# A minibinder on the helical face of an Allomuricauda monooxygenase family protein

The surface covered by the binder was a helical stretch rich in lysine and arginine, with a small hydrophobic patch in its middle and a few strand residues along one edge. It belongs to an antibiotic biosynthesis monooxygenase family protein from Allomuricauda, possibly to just one domain of it. All the structures and outcomes here were predicted by computation, and none was measured in the laboratory.

Target sequence: MHVVIYEFEVKTGVDNKFKEAWEKLTKAYLDHAGSYGSRLHKCHNRNYIAYAQWPSKESHAIARRKLTNKSRSLLDELRSTCSNVKILCQLEVLKDYLVHS

Starting binder, 92 residues: SYEEELEGLSPEEKKRFDATMKLLGALSIVPMDDGLTEKDLDKIADLADAAGLSPKALDEAFAKVKKVVESGEGILAQHMIIAREVAKESAQ

The predicted pose of the binder on its target:
Amino acid sequence: MHVVIYEFEVKTGVDNKFKEAWEKLTKAYLDHAGSYGSRLHKCHNRNYIAYAQWPSKESHAIARRKLTNKSRSLLDELRSTCSNVKILCQLEVLKDYLVHS
Amino acid sequence: SYEEELEGLSPEEKKRFDATMKLLGALSIVPMDDGLTEKDLDKIADLADAAGLSPKALDEAFAKVKKVVESGEGILAQHMIIAREVAKESAQ
């Protein structure tokens, strides 16, 4: 299982637009690109961090091509709300001790 | 050779062959221990569009690229064979 950690620096005053675009884009990846889902977090007095799960690094690498044209525009909308979008790290799950409820 | 693989391709098929060769190169880095960037992800999507690959064709091409990388033998020659097949199929 492959994990991608994203950081989003969101422009002043557009947090709701960012969260809406992120949510729509995340659903499109679930529907069309085989995503295992994502979780969005807000850091204390900081930017947003997303934890995203994928079947493999290969499935993540080609995911944008699997989006519809309409859903690809959501990536542009998301970027328009951000001053920066960055992959912080890419991880392989070794051990899973999380409580799933 | 590159020119031998182009033989018998239409101008449109030659364009797709060239785009596919670039795509296969970009896909080849994914199995390696290098991290992908936002730019790399956009590049892969753009190159797949330029090559005319459907999502299914992209999955099939990537599976072949992964096997080529794992073998480590005749990488360029195998990429050219794949790109010729894709160029002819993507013309539909």

The binder laid helix 3 along the target's H60, A61, R64 and R65, with helix 2 near K57 and helix 4 against I62 and K66. Each design was made from the best so far, the incumbent, and compared with it. Changes are always in the binder, and the partners they touch are the target's.

## Helix 2, the following loop and their neighbors

The first design was E12A+P31V+L36I. E12 had no lasting contact with the target, P31 made a backbone hydrogen bond to K57, and L36 rested on A61 while its backbone bonded to Q90. Relative to the start, the changes made a better predicted binder, which became the incumbent. V31 and I36 kept the backbone bonds, I36 also leaned on Q90, and the binder's D34 gained a salt bridge to K57. The branched isoleucine may have suited the strand edge, but the credit could not be divided.

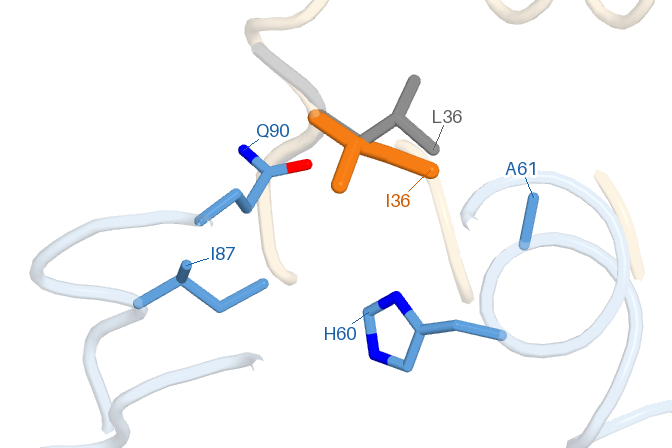
L36I near the target's H60, A61, I87 and Q90, with the old side chain gray, the new one orange and target residues blue. The close-ups each come from a single predicted structure, whose polar contacts are dashed; some don't hold up in repeat predictions, and the text doesn't count them.

V30L+A48V+L53M enlarged V30, which touched A61 and bonded to K57, and A48, which lay against R65; it also replaced L53, whose backbone bonded to R65. With these in place, the binder was expected to bind much worse. L30 lost A61, M53 disengaged, and the binder's I36 lost its bond to Q90. Extra bulk at close contacts may have displaced the binder.

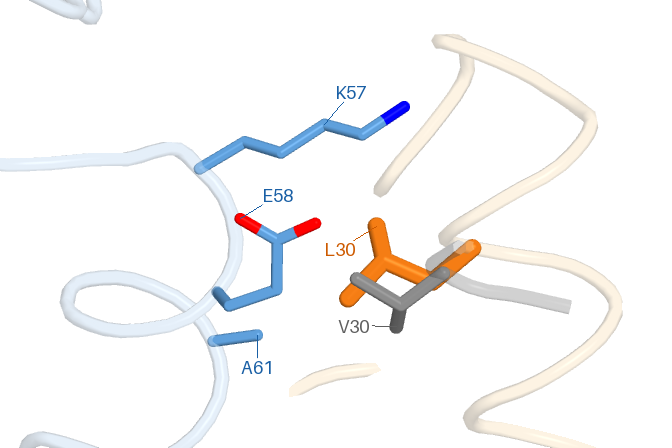
V30L beside the target's K57, E58 and A61.

V31P+I36R+L58V restored proline at the backbone bond to K57, replaced the isoleucine on A61 and Q90, and shortened the leucine touching I62 and R65. Predicted affinity fell steeply. R36 made hydrogen bonds to H2, H60 and Q90, but V58 no longer reached R65. The new bonds probably could not pay for lost packing or for another positive charge on a basic surface.

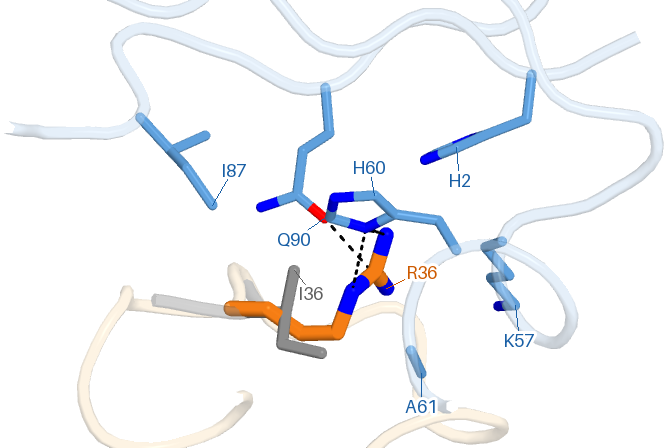
I36R among the target's H2, K57, H60, A61 and Q90.

D34I+I44M removed the salt bridge to K57 and the isoleucine spanning A61 and I62. The modelled affinity trailed the incumbent's. I34 found no partner, M44 touched only A61, and the binder's V30 and D33 lost their backbone bonds to K57. Both the looser hold on that lysine and the thinner cover over I62 could have contributed.

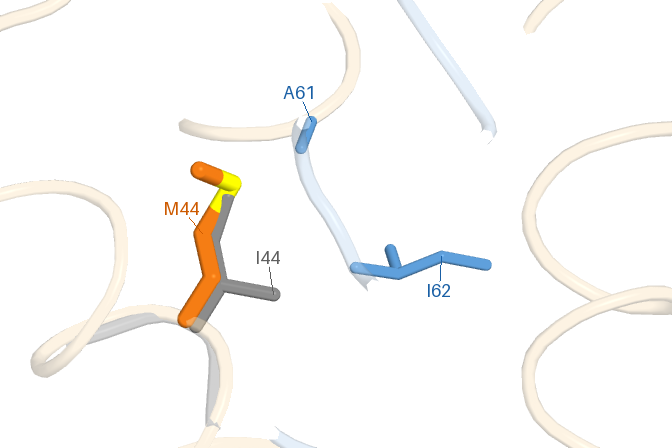
I44M over the target's A61 and I62.

## Helix 3 against the target's H60 and R64

In L41F+D49T+L53V, the old L41 sat among H60, A61 and R64, D49 paired with R65 and R72, and L53 bonded to R65 through its backbone. The predicted effect on binding was detrimental. F41 also reached A63 and V53 kept the bond, but T49 only grazed R65, and the binder's E38 lost its backbone bond to R64. The ring may have crowded its site, while threonine could not replace the charge.

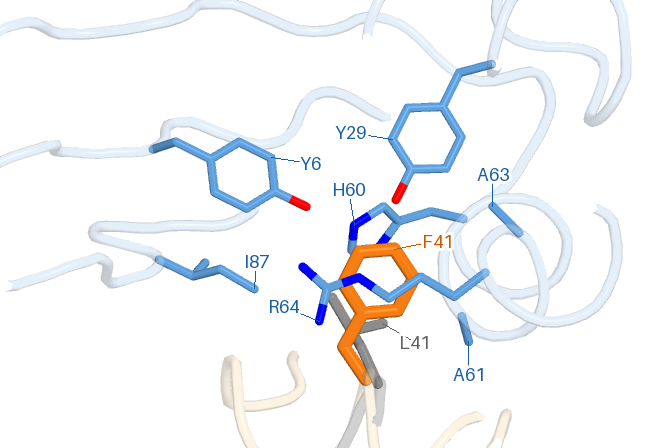
L41F among the target's H60, A61, A63 and R64.

L41Y+D42Y+A45M replaced that same leucine, the aspartate bridging R64 and R79, and the alanine against R64 and R65. The result was a far poorer predicted binder than the incumbent, and it sat in a different pose. Y41 bonded to H60 and touched I87, Y42 lay on R64 without the salt bridges, and M45 moved to A61. So much bulk on one helical face probably could not fit the original arrangement.

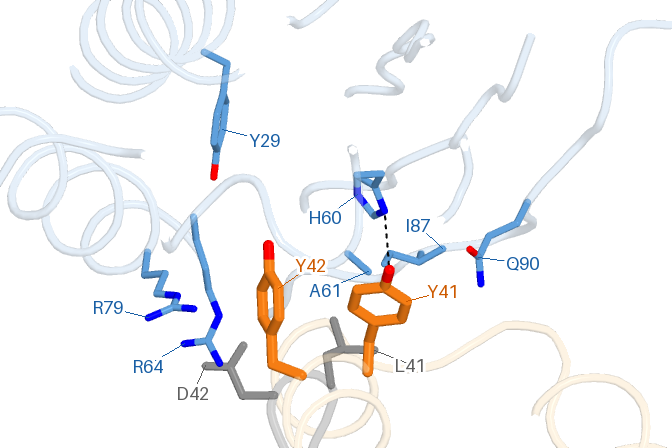
L41Y and D42Y near the target's H60, R64, R79 and I87, with the old binder laid onto the new pose.

D33E+L41D+L53F put an acid in place of the leucine on H60, A61 and R64, and changed the residues whose backbones bonded to K57 and R65. This design was expected to bind much more weakly. E33 and F53 kept those bonds, but D41 merely brushed R64 and R79. Even beside arginines, a short carboxylate seemed a poor substitute for hydrophobic packing.

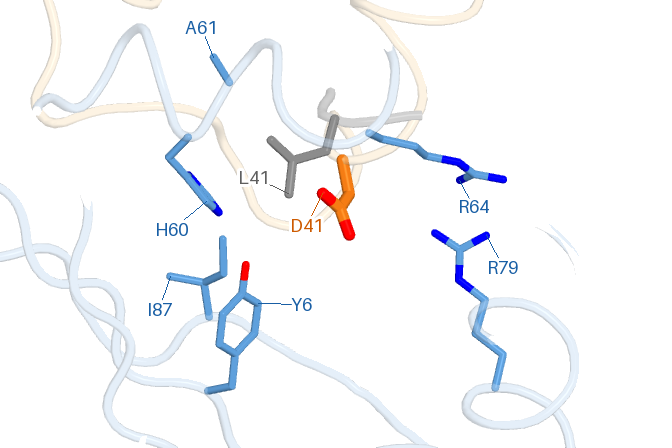
L41D near the target's H60, A61, R64 and R79.

## Around the target's R64 and R65

T20A+S54T changed T20, which had no persistent target contact, and S54, which just skimmed R65. Predicted affinity rose, and this design became the incumbent. Neither position changed its contacts, although the binder's D49 now packed against R65. The contacts hardly explained the gain; alanine may have steadied helix 2.

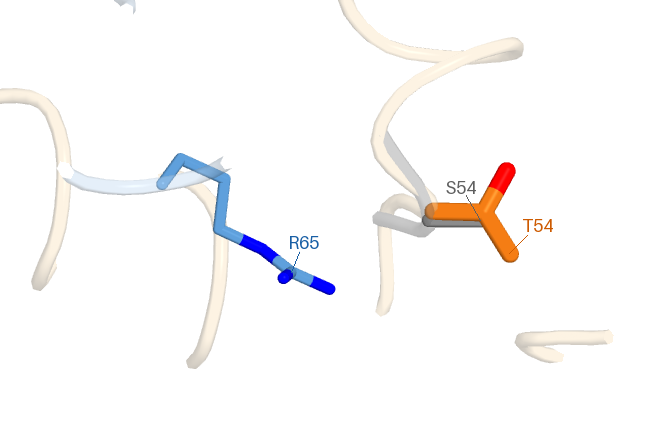
S54T beside the target's R65.

A45M+D59V replaced the alanine against R64 and R65 and the aspartate paired with K66. The computed affinity fell short of the incumbent's. M45 touched R64 and R72 but left R65, and V59 made only glancing contact with I62 and K66. Losing a salt bridge and a compact fit were both plausible costs.

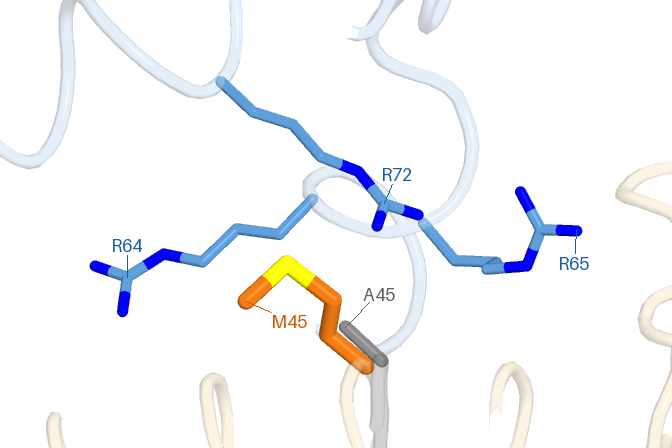
A45M among the target's R64, R65 and R72.

D34N+L41Q neutralized D34, which in this incumbent's model only brushed Q90, and made the leucine on H60, A61 and R64 polar. The modelled effect was unfavorable. N34 had no regular partner, and Q41 hydrogen-bonded to H60 and R64 but gave up A61. Such bonds must compete with water and may have been worth less than the leucine's fit.

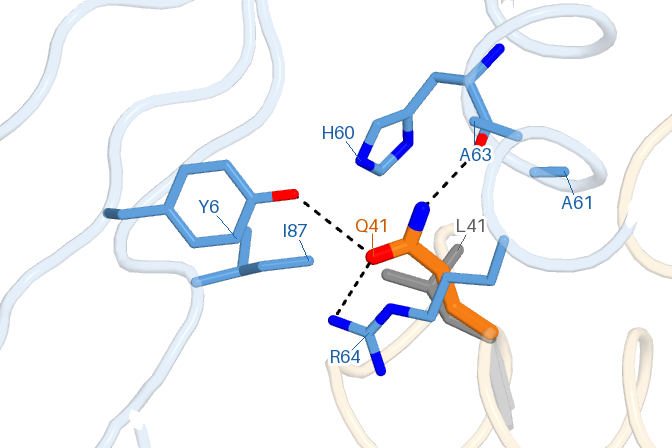
L41Q among the target's H60, A61 and R64.

T37I+L58M changed a threonine in slight contact with I87 and the leucine on I62 and R65. Against the incumbent, this made a much poorer predicted binder. Both new residues kept the same partners, while the binder's E38 lost its backbone bond to R64 and its D46 gained a salt bridge to R72. These shifts did not readily explain so large a drop.

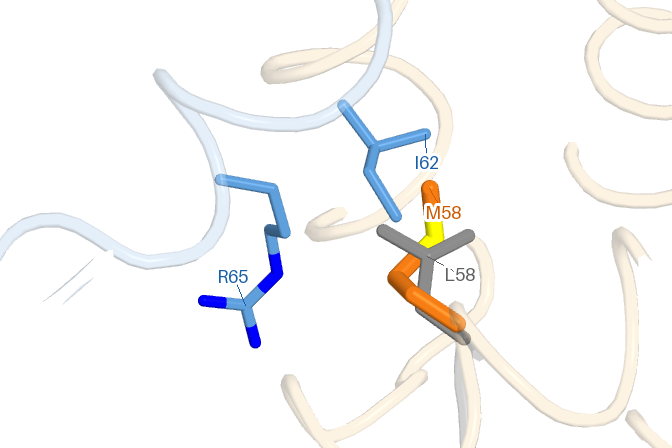
L58M against the target's I62 and R65.

## Helices 2 and 4 around the target's E58 and I62

F62M+A91P replaced the phenylalanine lying on the target's E58 and I62, and an alanine near the binder's C terminus that had no stable target contact. The binder was predicted to bind better, and it became the incumbent. M62 kept both partners and P91 gained none, while the binder's D49 lost its hold on R65 and R72. Flexible methionine may have settled more easily than the ring, though the proline's share was unknown.

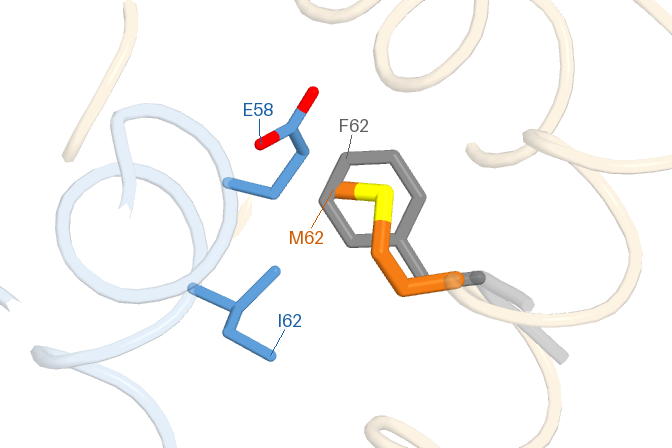
F62M against the target's E58 and I62.

L27W+M62Y put aromatics in place of L27, which grazed the target's I62, and the methionine on E58 and I62. Computed affinity dropped sharply. W27 now pressed against I62, whereas Y62 left it and hydrogen-bonded to S56 and E58. The binder's I36 also lost its bond to Q90. The large rings may have competed for a small patch.

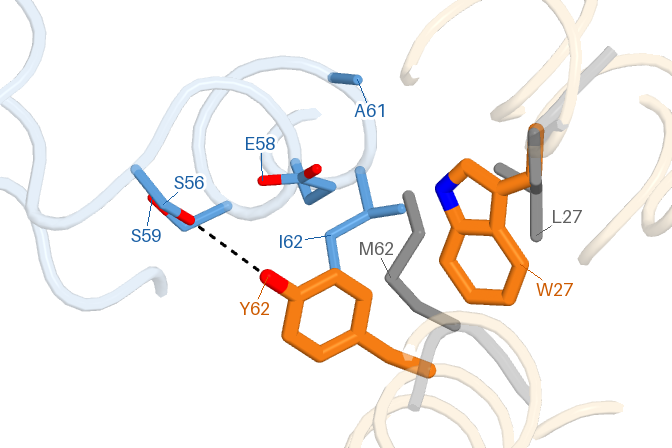
M62Y and L27W around the target's S56, E58 and I62.

V30L+A45I enlarged the valine on E58 and A61 and the alanine on R64 and R65. The predicted affinity lay far below the incumbent's. Both kept their partners, and L30 added packing against K57, but the binder's I36 lost A61 and its I44 lost both A61 and I62. The larger residues seemed to prop the binder off the hydrophobic patch.

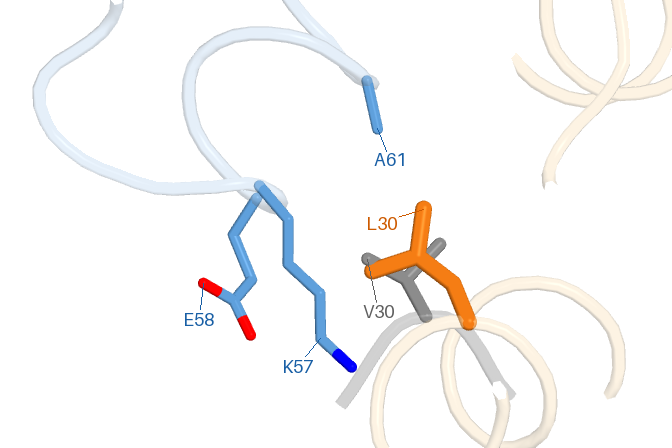
V30L near the target's K57, E58 and A61.

V31W+A45E replaced the valine whose backbone bonded to K57 and, again, the alanine on R64 and R65. The predicted effect was strongly detrimental. W31 lay on K57 and E58, and E45 formed a salt bridge to R72 but left R65. The backbone bonds from binder positions 30 and 31 to K57 disappeared, and the binder's I44 lost A61. Added bulk had probably cost the close approach once more.

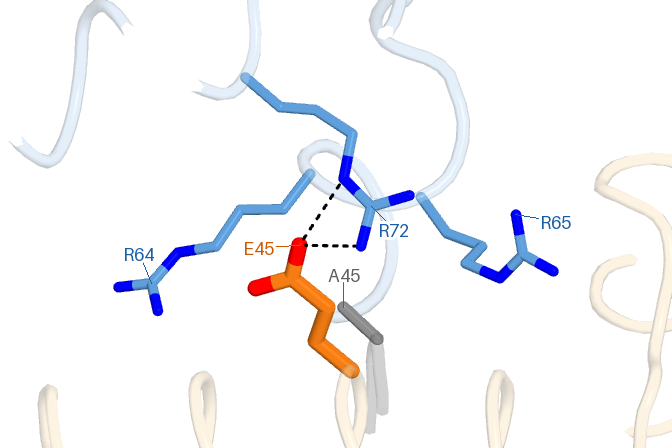
A45E among the target's R64, R65 and R72.

## The polar rim

D49S+T54V changed two residues that by now only skimmed R65. The result was predicted to bind about as well as the incumbent, which was retained. S49 rested against R65, V54 remained marginal, and the binder's D46 picked up a salt bridge to R72. That bridge may have compensated, or the charge at position 49 may have mattered little.

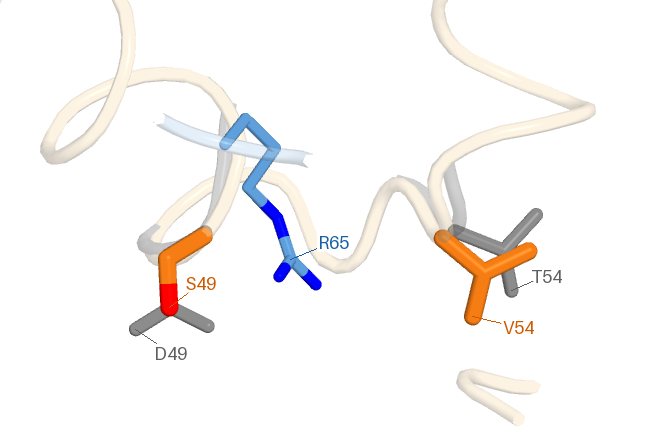
D49S and T54V beside the target's R65.

D34Y+D59I replaced the aspartates paired with K57 and K66. The binder was expected to bind worse. Y34 spread over H2, K57, Q90 and E92, hydrogen-bonding to the last, and I59 lay against K66. The broader contact apparently did not make up for the lost charge pairing.

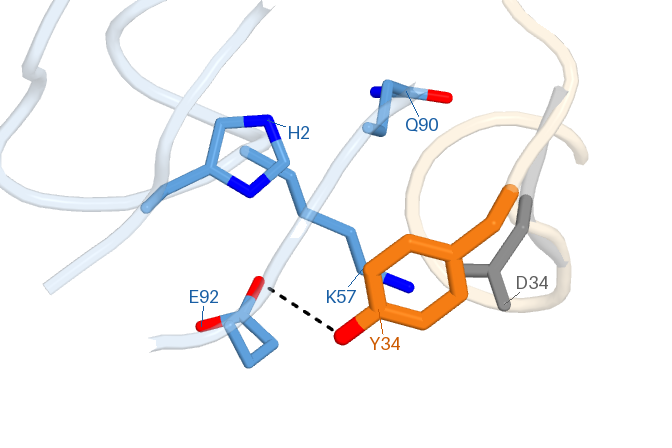
D34Y among the target's H2, K57, Q90 and E92.

## What this surface wants from a binder

The best design carried E12A+T20A+P31V+L36I+S54T+F62M+A91P. It was predicted to bind far better than the start, and its interface was modelled with confidence.

Final binder: SYEEELEGLSPAEKKRFDAAMKLLGALSIVVMDDGITEKDLDKIADLADAAGLTPKALDEAMAKVKKVVESGEGILAQHMIIAREVAKESPQ

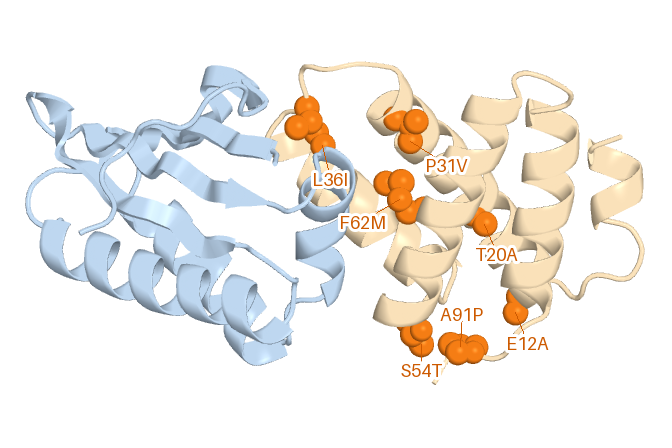
The final complex, with the target pale blue, the binder pale orange and the side chains that differ from the start as orange spheres.

The predictions favored a close fit of modest hydrophobic side chains over the target's A61 and I62, supplied by the binder's V30, I36, L41, I44, L58 and M62. Every design that replaced L41 lost ground, whether with an aromatic, an acid or an amide. The binder's A45 and A48 seemed best left small against the target's R64 and R65.

Around that core, the predictions favored keeping acids opposite basic residues: the binder's D34 with the target's K57, E38 and D42 with R64 and R79, and D59 with K66. The binder's D49 appeared dispensable, at least when replaced by serine alongside T54V. Backbone hydrogen bonds to the target's K57, R64, R65 and Q90 completed the interface.

Because changes always came in groups, these preferences remain inferences. The predictions argued against extra bulk at binder positions 30, 41 and 45, against trading hydrophobic packing for polar contacts, and against removing the acids that faced the target's lysines.